# Editing a minibinder against Drosophila dynein light chain roadblock

The target was dynein light chain roadblock from Drosophila: MSKIYLKAMEDVVQRNTDNTNRITEQAQGFVVSENAGDSLLHTSFDLTTAQSIVKHLHASFLKLAQSCVRDLDTDDKLCFLRVKTRKHEFLVSPEEAFTVTVVL

The starting binder was: SEEIKEKVKEVLEELKEKVEEEKEEMDEDELEIAEAVISILEPALEGGEVDKEEVKKVLSIGLVLLVQHKGIKSPVFDELKKILNKLIQ

This is the structural model for those sequences.
């Protein structure tokens, strides 16, 4: 079911884009989690991979980055986290009730 | 349930209103994503029962595509995140 909705959204974007910019850099996958309890909401990865991303990225590394921002300025808030490695790029958007990660 | 349908209807009306207000200022891909979310969810509301978890997944896909395309500085992203925040609460 989740793949059907993702494909439907991607198909609409594809039909109206006539070149290879963003589409050729399509995500390897995504993970969306609910912040309360760090529970998985939706993912394109297998469950083991998705749970690893939630555990290590959403529940651990992201919280450290948020703490760092707060410690530098208590009136500030982390809006977006980008982690680029040799093999991947993680685009992390933490929101009030949920967190989105896109892996490129 | 009828409660979930009403929440989703309110959400779709807010998104449609935002699109109408800002469509000439929206980038083509933002507009396509917003219209895709509307076109998928609106018939679902008229066709029968609406599953809250399925609505959350559609919104998640929209947000994912916007993160991939524009990061978090999209007016469409702002509307979709408000909606998903409300549904999770």
């Amino acid at each position: 079911m989740s793949k059907i909705y993702l494909k439907a959204m991607e198909d609409v974007v594809q039909r109206n884009t006539d070149n290879t910019n963003r589409i050729t850099e399509q995500a390897q996958g995504f993970v969306v989690s609910e912040n309360a309890g760090d529970s998985l909401l939706h993912t394109s990865f297998d469950l083991t991979t998705a749970q690893s991303i939630v555990k290590h990225l959403h529940a651990s590394f992201l919280k450290l980055a948020q703490s760092c921002v707060r410690d530098l300025d208590t009136d500030d808030k982390l809006c977006f986290l980008r982690v680029k490695t040799r093999k991947h790029e993680f685009l992390v958007s933490p929101e009030e009730a949920f967190t989105v990660t896109v892996v490129l | 349930s009828e409660e979930i349908k009403e929440k989703v209807k309110e959400v779709l009306e807010e998104l449609k209103e935002k699109v109408e207000e800002e469509k000439e200022e929206m980038d083509e891909d933002e507009l396509e994503i917003a219209e895709a979310v509307i076109s998928i969810l609106e018939p679902a509301l008229e066709g029968g029962e609406v599953d809250k978890e399925e609505v959350k997944k559609v919104l998640s896909i929209g947000l994912v595509l916007l993160v991939q395309h524009k990061g978090i500085k999209s007016p469409v992203f702002d509307e979709l995140k408000k909606i998903l925040n409300k549904l999770i609460q």

All structures and effects here come from a model's prediction of the interface, not from measurement.

## Helix 2 and the helix 4 contact with target Glu95

The first candidate carried I33E, in binder helix 2, where Ile33 had no consistent contact with the target. The edit was computed to be strongly unfavorable, and the starting design remained the incumbent. The model could no longer place the binder reliably. The contacts did not explain this, though the isoleucine may have supported the binder's own fold.

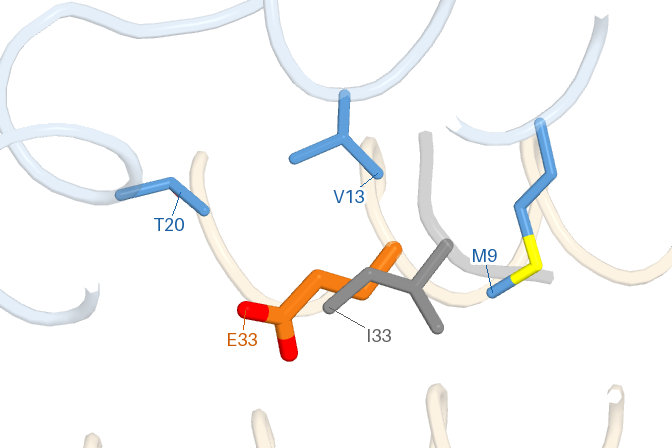
I33E, with the old side chain in gray, the new one in orange, and target Met9, Val13 and Thr20 in blue. Here and below, any dashes link polar atoms that lie close in one sampled model; a bond that most other predictions lack is treated as absent in the text.

F77Y added a hydroxyl to Phe77 in binder helix 4, whose ring lay against target Glu95. This was predicted to strengthen binding, and the candidate became the incumbent. Tyr77 kept the packing and formed hydrogen bonds to target Ser93 and Glu95, the likely source of the gain. The binder also shifted, trading several contacts along the target's helix and forming a salt bridge between its Glu32 and target Arg22.

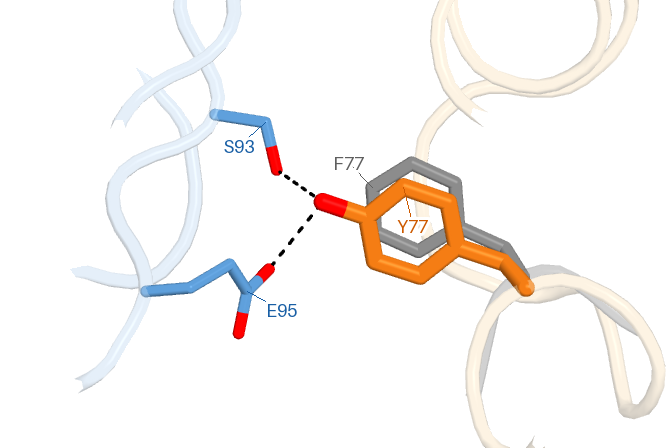
F77Y beside target Ser93 and Glu95, with the old binder superimposed on the new pose.

Y77M replaced that tyrosine, hydrogen bonded to target Ser93 and Glu95, with methionine. By the model, this candidate was far less likely to bind than the incumbent. No dependable pose emerged, plausibly because a flexible thioether offers neither a flat ring nor a hydrogen bond donor.

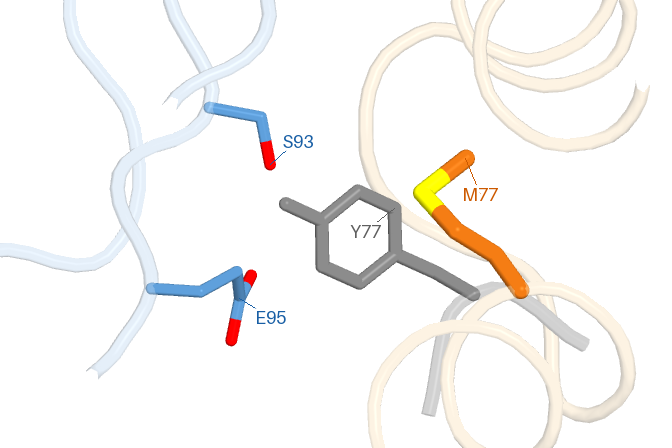
Y77M with target Ser93 and Glu95.

## The target's sheet and its borders

V67F enlarged Val67 in binder helix 3, which rested on the target's strand residues Leu91 and Val102. The edit was predicted to weaken binding greatly. Phe67 kept both partners and also reached target Phe80, Ser93 and Val100, but the binder moved and lost contacts with target Val12, Arg22 and His42. The ring probably acted as a wedge, touching more locally while disturbing the wider fit.

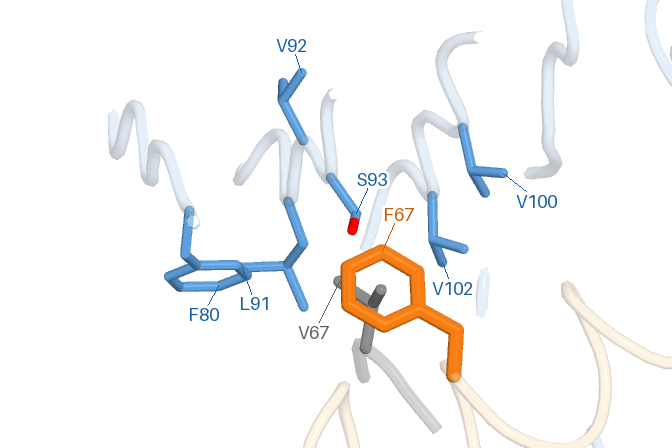
V67F among target Phe80, Leu91, Ser93, Val100 and Val102.

Near the end of binder helix 4, I88H changed an isoleucine that nestled against target Glu34, Ala97 and Phe98. It was computed to be highly unfavorable, and the binder's placement became uncertain. A flat, polar imidazole was probably a poor substitute for an aliphatic group beside the nonpolar Ala97 and Phe98.

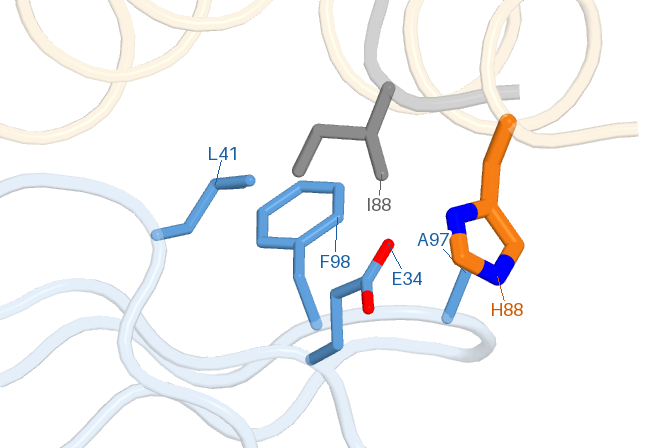
I88H with target Glu34, Leu41, Ala97 and Phe98.

D51K reversed the charge of Asp51, a binder loop residue that only grazed target Tyr5. Predicted binding was essentially unchanged, so the incumbent stayed. Lys51 merely brushed target Ser2, suggesting that the position was too peripheral for its charge to matter. A few contacts changed elsewhere, including loss of the bridge from binder Glu32 to target Arg22.

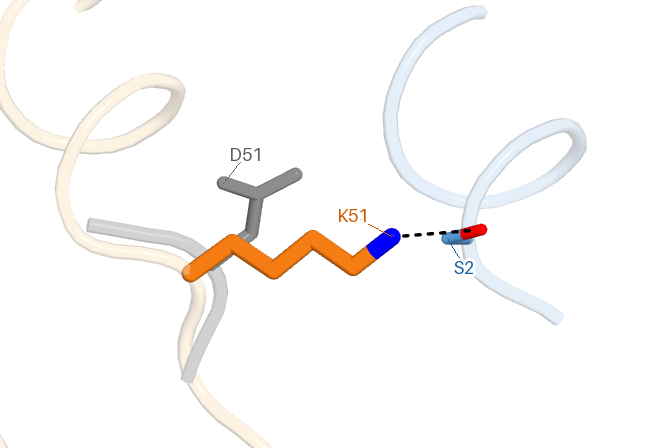
D51K near target Ser2, with the old binder overlaid on the new pose.

V64I added a single carbon to Val64, which sat in binder helix 3 against target Ile23, Phe30 and Val102. The model made this candidate much less likely to bind. Ile64 touched target Phe30 and Val32 but no longer Ile23 or Val102, and binder Ser60 lost its own contact with Val32. Since both side chains are hydrophobic and beta-branched, limited space was the likely problem.

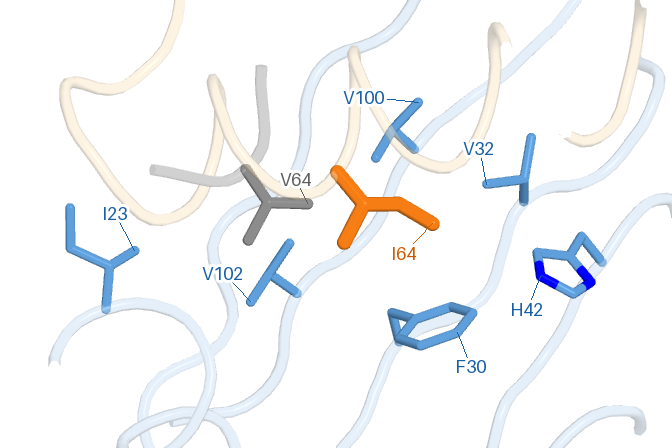
V64I among target Ile23, Phe30, Val32 and Val102.

## Around the target's loops

N85W put tryptophan in binder helix 4, where Asn85 had hydrogen bonded to the backbone of target Ala97 and leaned on Phe98. Binding was predicted to weaken sharply. Trp85 lay against target Glu96 and Ala97 with neither original interaction, and the pose shifted, rearranging the contacts of helix 2. Both the missing bond and the added bulk could have contributed.

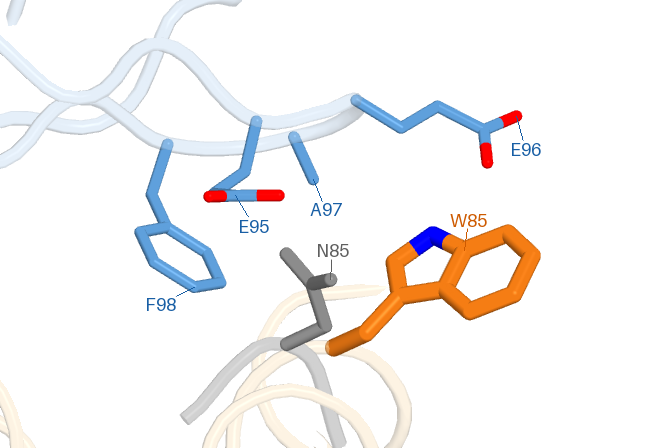
N85W beside target Glu95, Glu96, Ala97 and Phe98.

One turn earlier in that helix, K81E reversed the charge of Lys81, which formed a salt bridge with target Glu95 and touched Phe98. The edit was computed to be very unfavorable. It gave no trustworthy pose, but repulsion is a reasonable inference: a carboxylate would have faced a target loop bearing both Glu95 and Glu96.

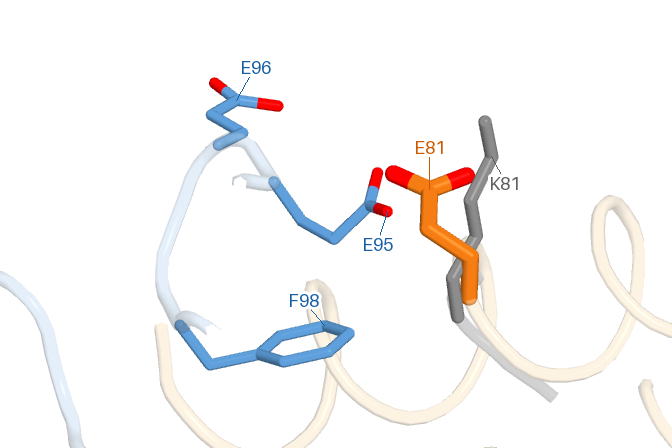
K81E with target Glu95, Glu96 and Phe98.

D29N neutralized Asp29 in binder helix 2, which in the incumbent formed a salt bridge with target Arg22. By the model, the candidate was about as likely to bind, and it was not kept. Asn29 had no persistent target contact. The ion pair apparently added little, as is common where water competes for charged groups.

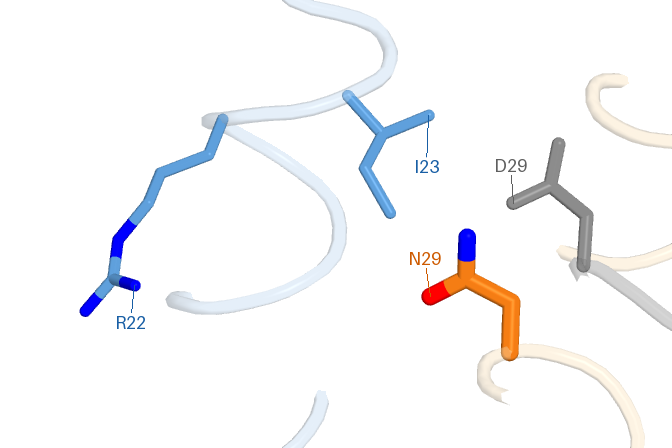
D29N near target Arg22 and Ile23.

I72R altered the loop between binder helices 3 and 4, where Ile72 contacted target Cys79 and Phe80. The computed effect was neutral, leaving the incumbent in place. Arg72 found no steady partner, while binder Leu84 picked up target Leu41. Either the loop's hydrophobic contact was dispensable or the new one offset its loss.

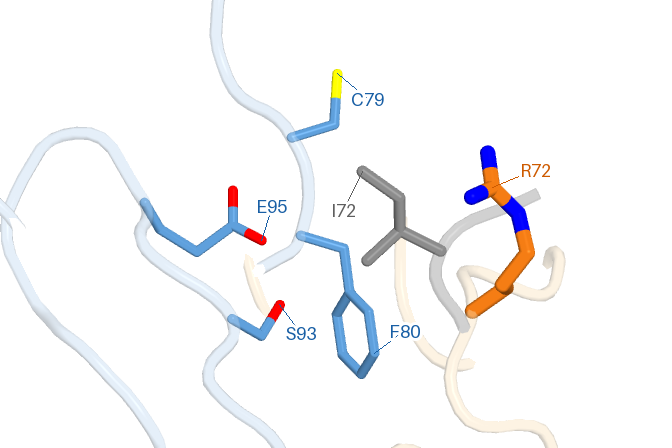
I72R with target Cys79, Phe80, Ser93 and Glu95.

Y77E placed an acid at binder Tyr77, the hydrogen bonding partner of target Ser93 and Glu95. This was predicted to weaken binding severely, and the model could not settle on a pose. Repulsion from Glu95 may have contributed, but uncharged methionine had also fared badly. Together, the variants suggested that the ring provided the basic fit and the hydroxyl improved it.

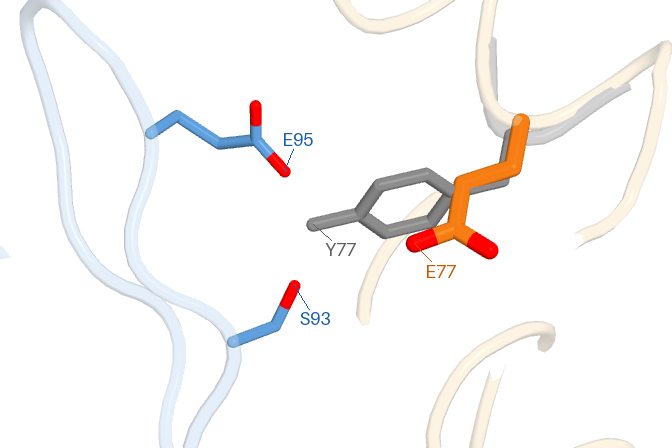
Y77E beside target Ser93 and Glu95.

## Helices 3 and 4 across the sheet and its adjoining loop

V64W introduced an indole where binder Val64 met target Ile23, Phe30 and Val102. The candidate was far less likely to bind, by the model, and had no reliable docked structure. As with isoleucine, the simplest reading was that this site lacked room for more than valine.

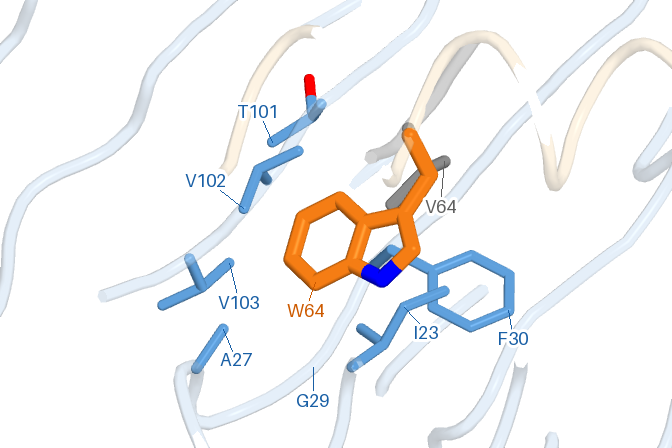
V64W laid onto the earlier design's pose, with target Ile23, Ala27, Phe30 and Val102.

N85L exchanged binder Asn85, with its bond to the target's Ala97 backbone and its contact with Phe98, for a nonpolar residue of similar size. It was computed to be unfavorable, though less so than tryptophan. Leu85 touched both Ala97 and Phe98, but its side chain could not form the hydrogen bond. This suggested that the amide itself mattered, and that tryptophan had paid an extra price for its size.

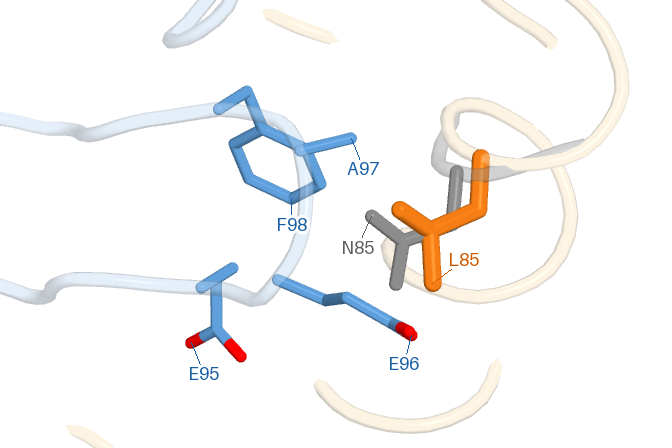
N85L with target Glu95, Glu96, Ala97 and Phe98.

## Helix 3 beside target Leu41 and His42

K57D shortened binder Lys57, which lay along target His42, and reversed its charge. The edit was predicted to weaken binding substantially. Asp57 hardly reached target Leu41 and His42, and the binder shifted, changing its contacts with the target's helix. Lost packing from lysine's long aliphatic stem was a likely cause, although length and charge could not be separated.

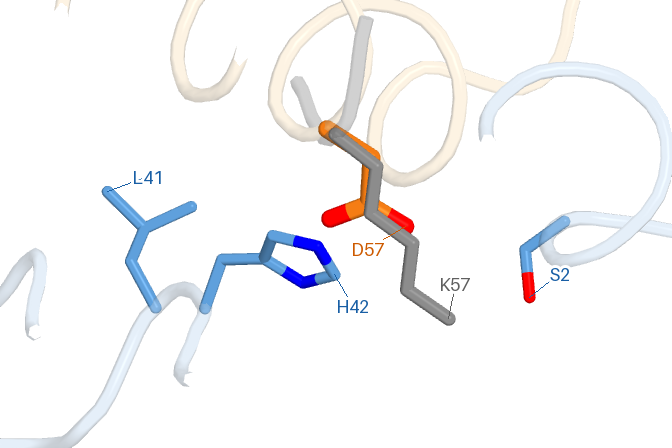
K57D near target Ser2, Leu41 and His42, with the old binder superimposed on the new pose.

K56R changed the cationic group of binder Lys56, which paired with target Glu34 and rested against Leu41. The swap was computed to be strongly unfavorable. Arg56 made only glancing contact with either residue, and the salt bridge disappeared. Positive charge alone seemed insufficient, perhaps because the longer side chain and broad guanidinium could not adopt lysine's geometry.

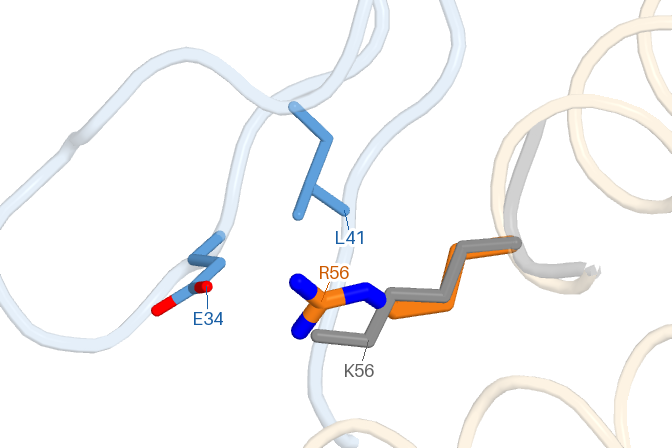
K56R with target Glu34 and Leu41, the old binder overlaid on the new pose.

S60A removed the hydroxyl from binder Ser60, which sat against target Val32 and His42. It was predicted to strengthen binding, and this candidate became the incumbent. Ala60 retained only the Val32 contact. Alanine probably avoided the cost of burying a hydroxyl that had no hydrogen bond to the target, and its greater helix propensity may also have helped.

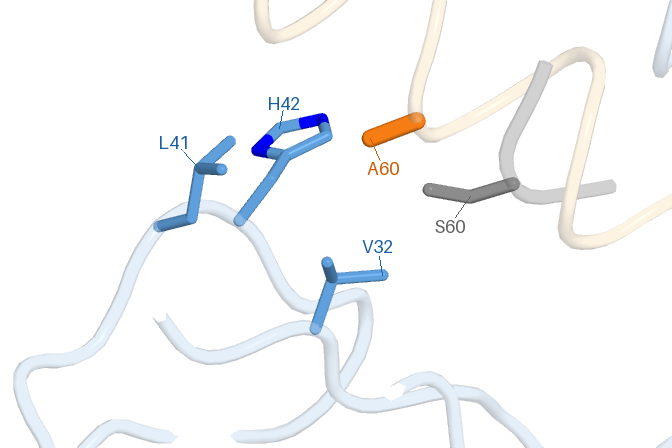
S60A beside target Val32, Leu41 and His42.

## The interface as a whole

The best design combined F77Y and S60A: SEEIKEKVKEVLEELKEKVEEEKEEMDEDELEIAEAVISILEPALEGGEVDKEEVKKVLAIGLVLLVQHKGIKSPVYDELKKILNKLIQ

By the model, it was far more likely to bind than the starting design, and its interface was predicted with confidence.

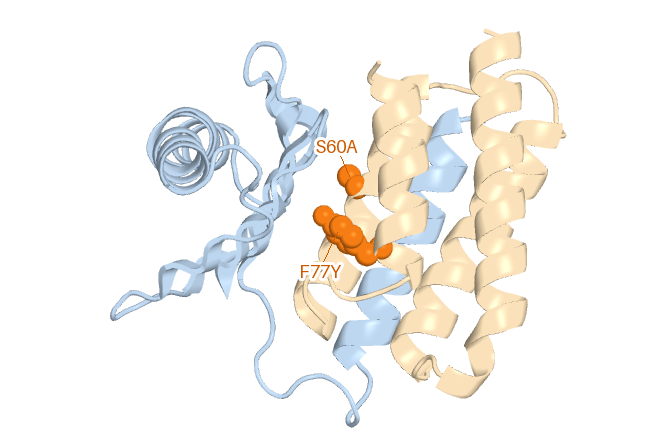
The whole final complex, with the target in pale blue, the binder in pale orange, and the side chains from F77Y and S60A as orange spheres.

On binder helix 3, the predictions favored compact nonpolar side chains against the target's sheet: Ala60 on target Val32, Val64 on Phe30 and Val102, and Val67 on Phe80, Leu91 and Val102. They also favored keeping Lys56 paired with target Glu34 and Lys57 alongside target His42.

On binder helix 4, they favored specific partners for the target's segment from Ser93 to Phe98. These were Tyr77 for hydrogen bonds to Ser93 and Glu95, Lys81 for the charge of Glu95, Asn85 for the Ala97 backbone, and aliphatic Ile88 for Ala97 and Phe98. Binder positions 29, 51 and 72 each tolerated the one edit tried.

The predictions argued against enlarging binder Val64 or Val67, placing acids at 33, 57, 77 or 81, giving up the ring at 77 or the amide at 85, and using histidine at 88 or arginine at 56. Against this target, they favored close fit and well-placed polar groups over added bulk.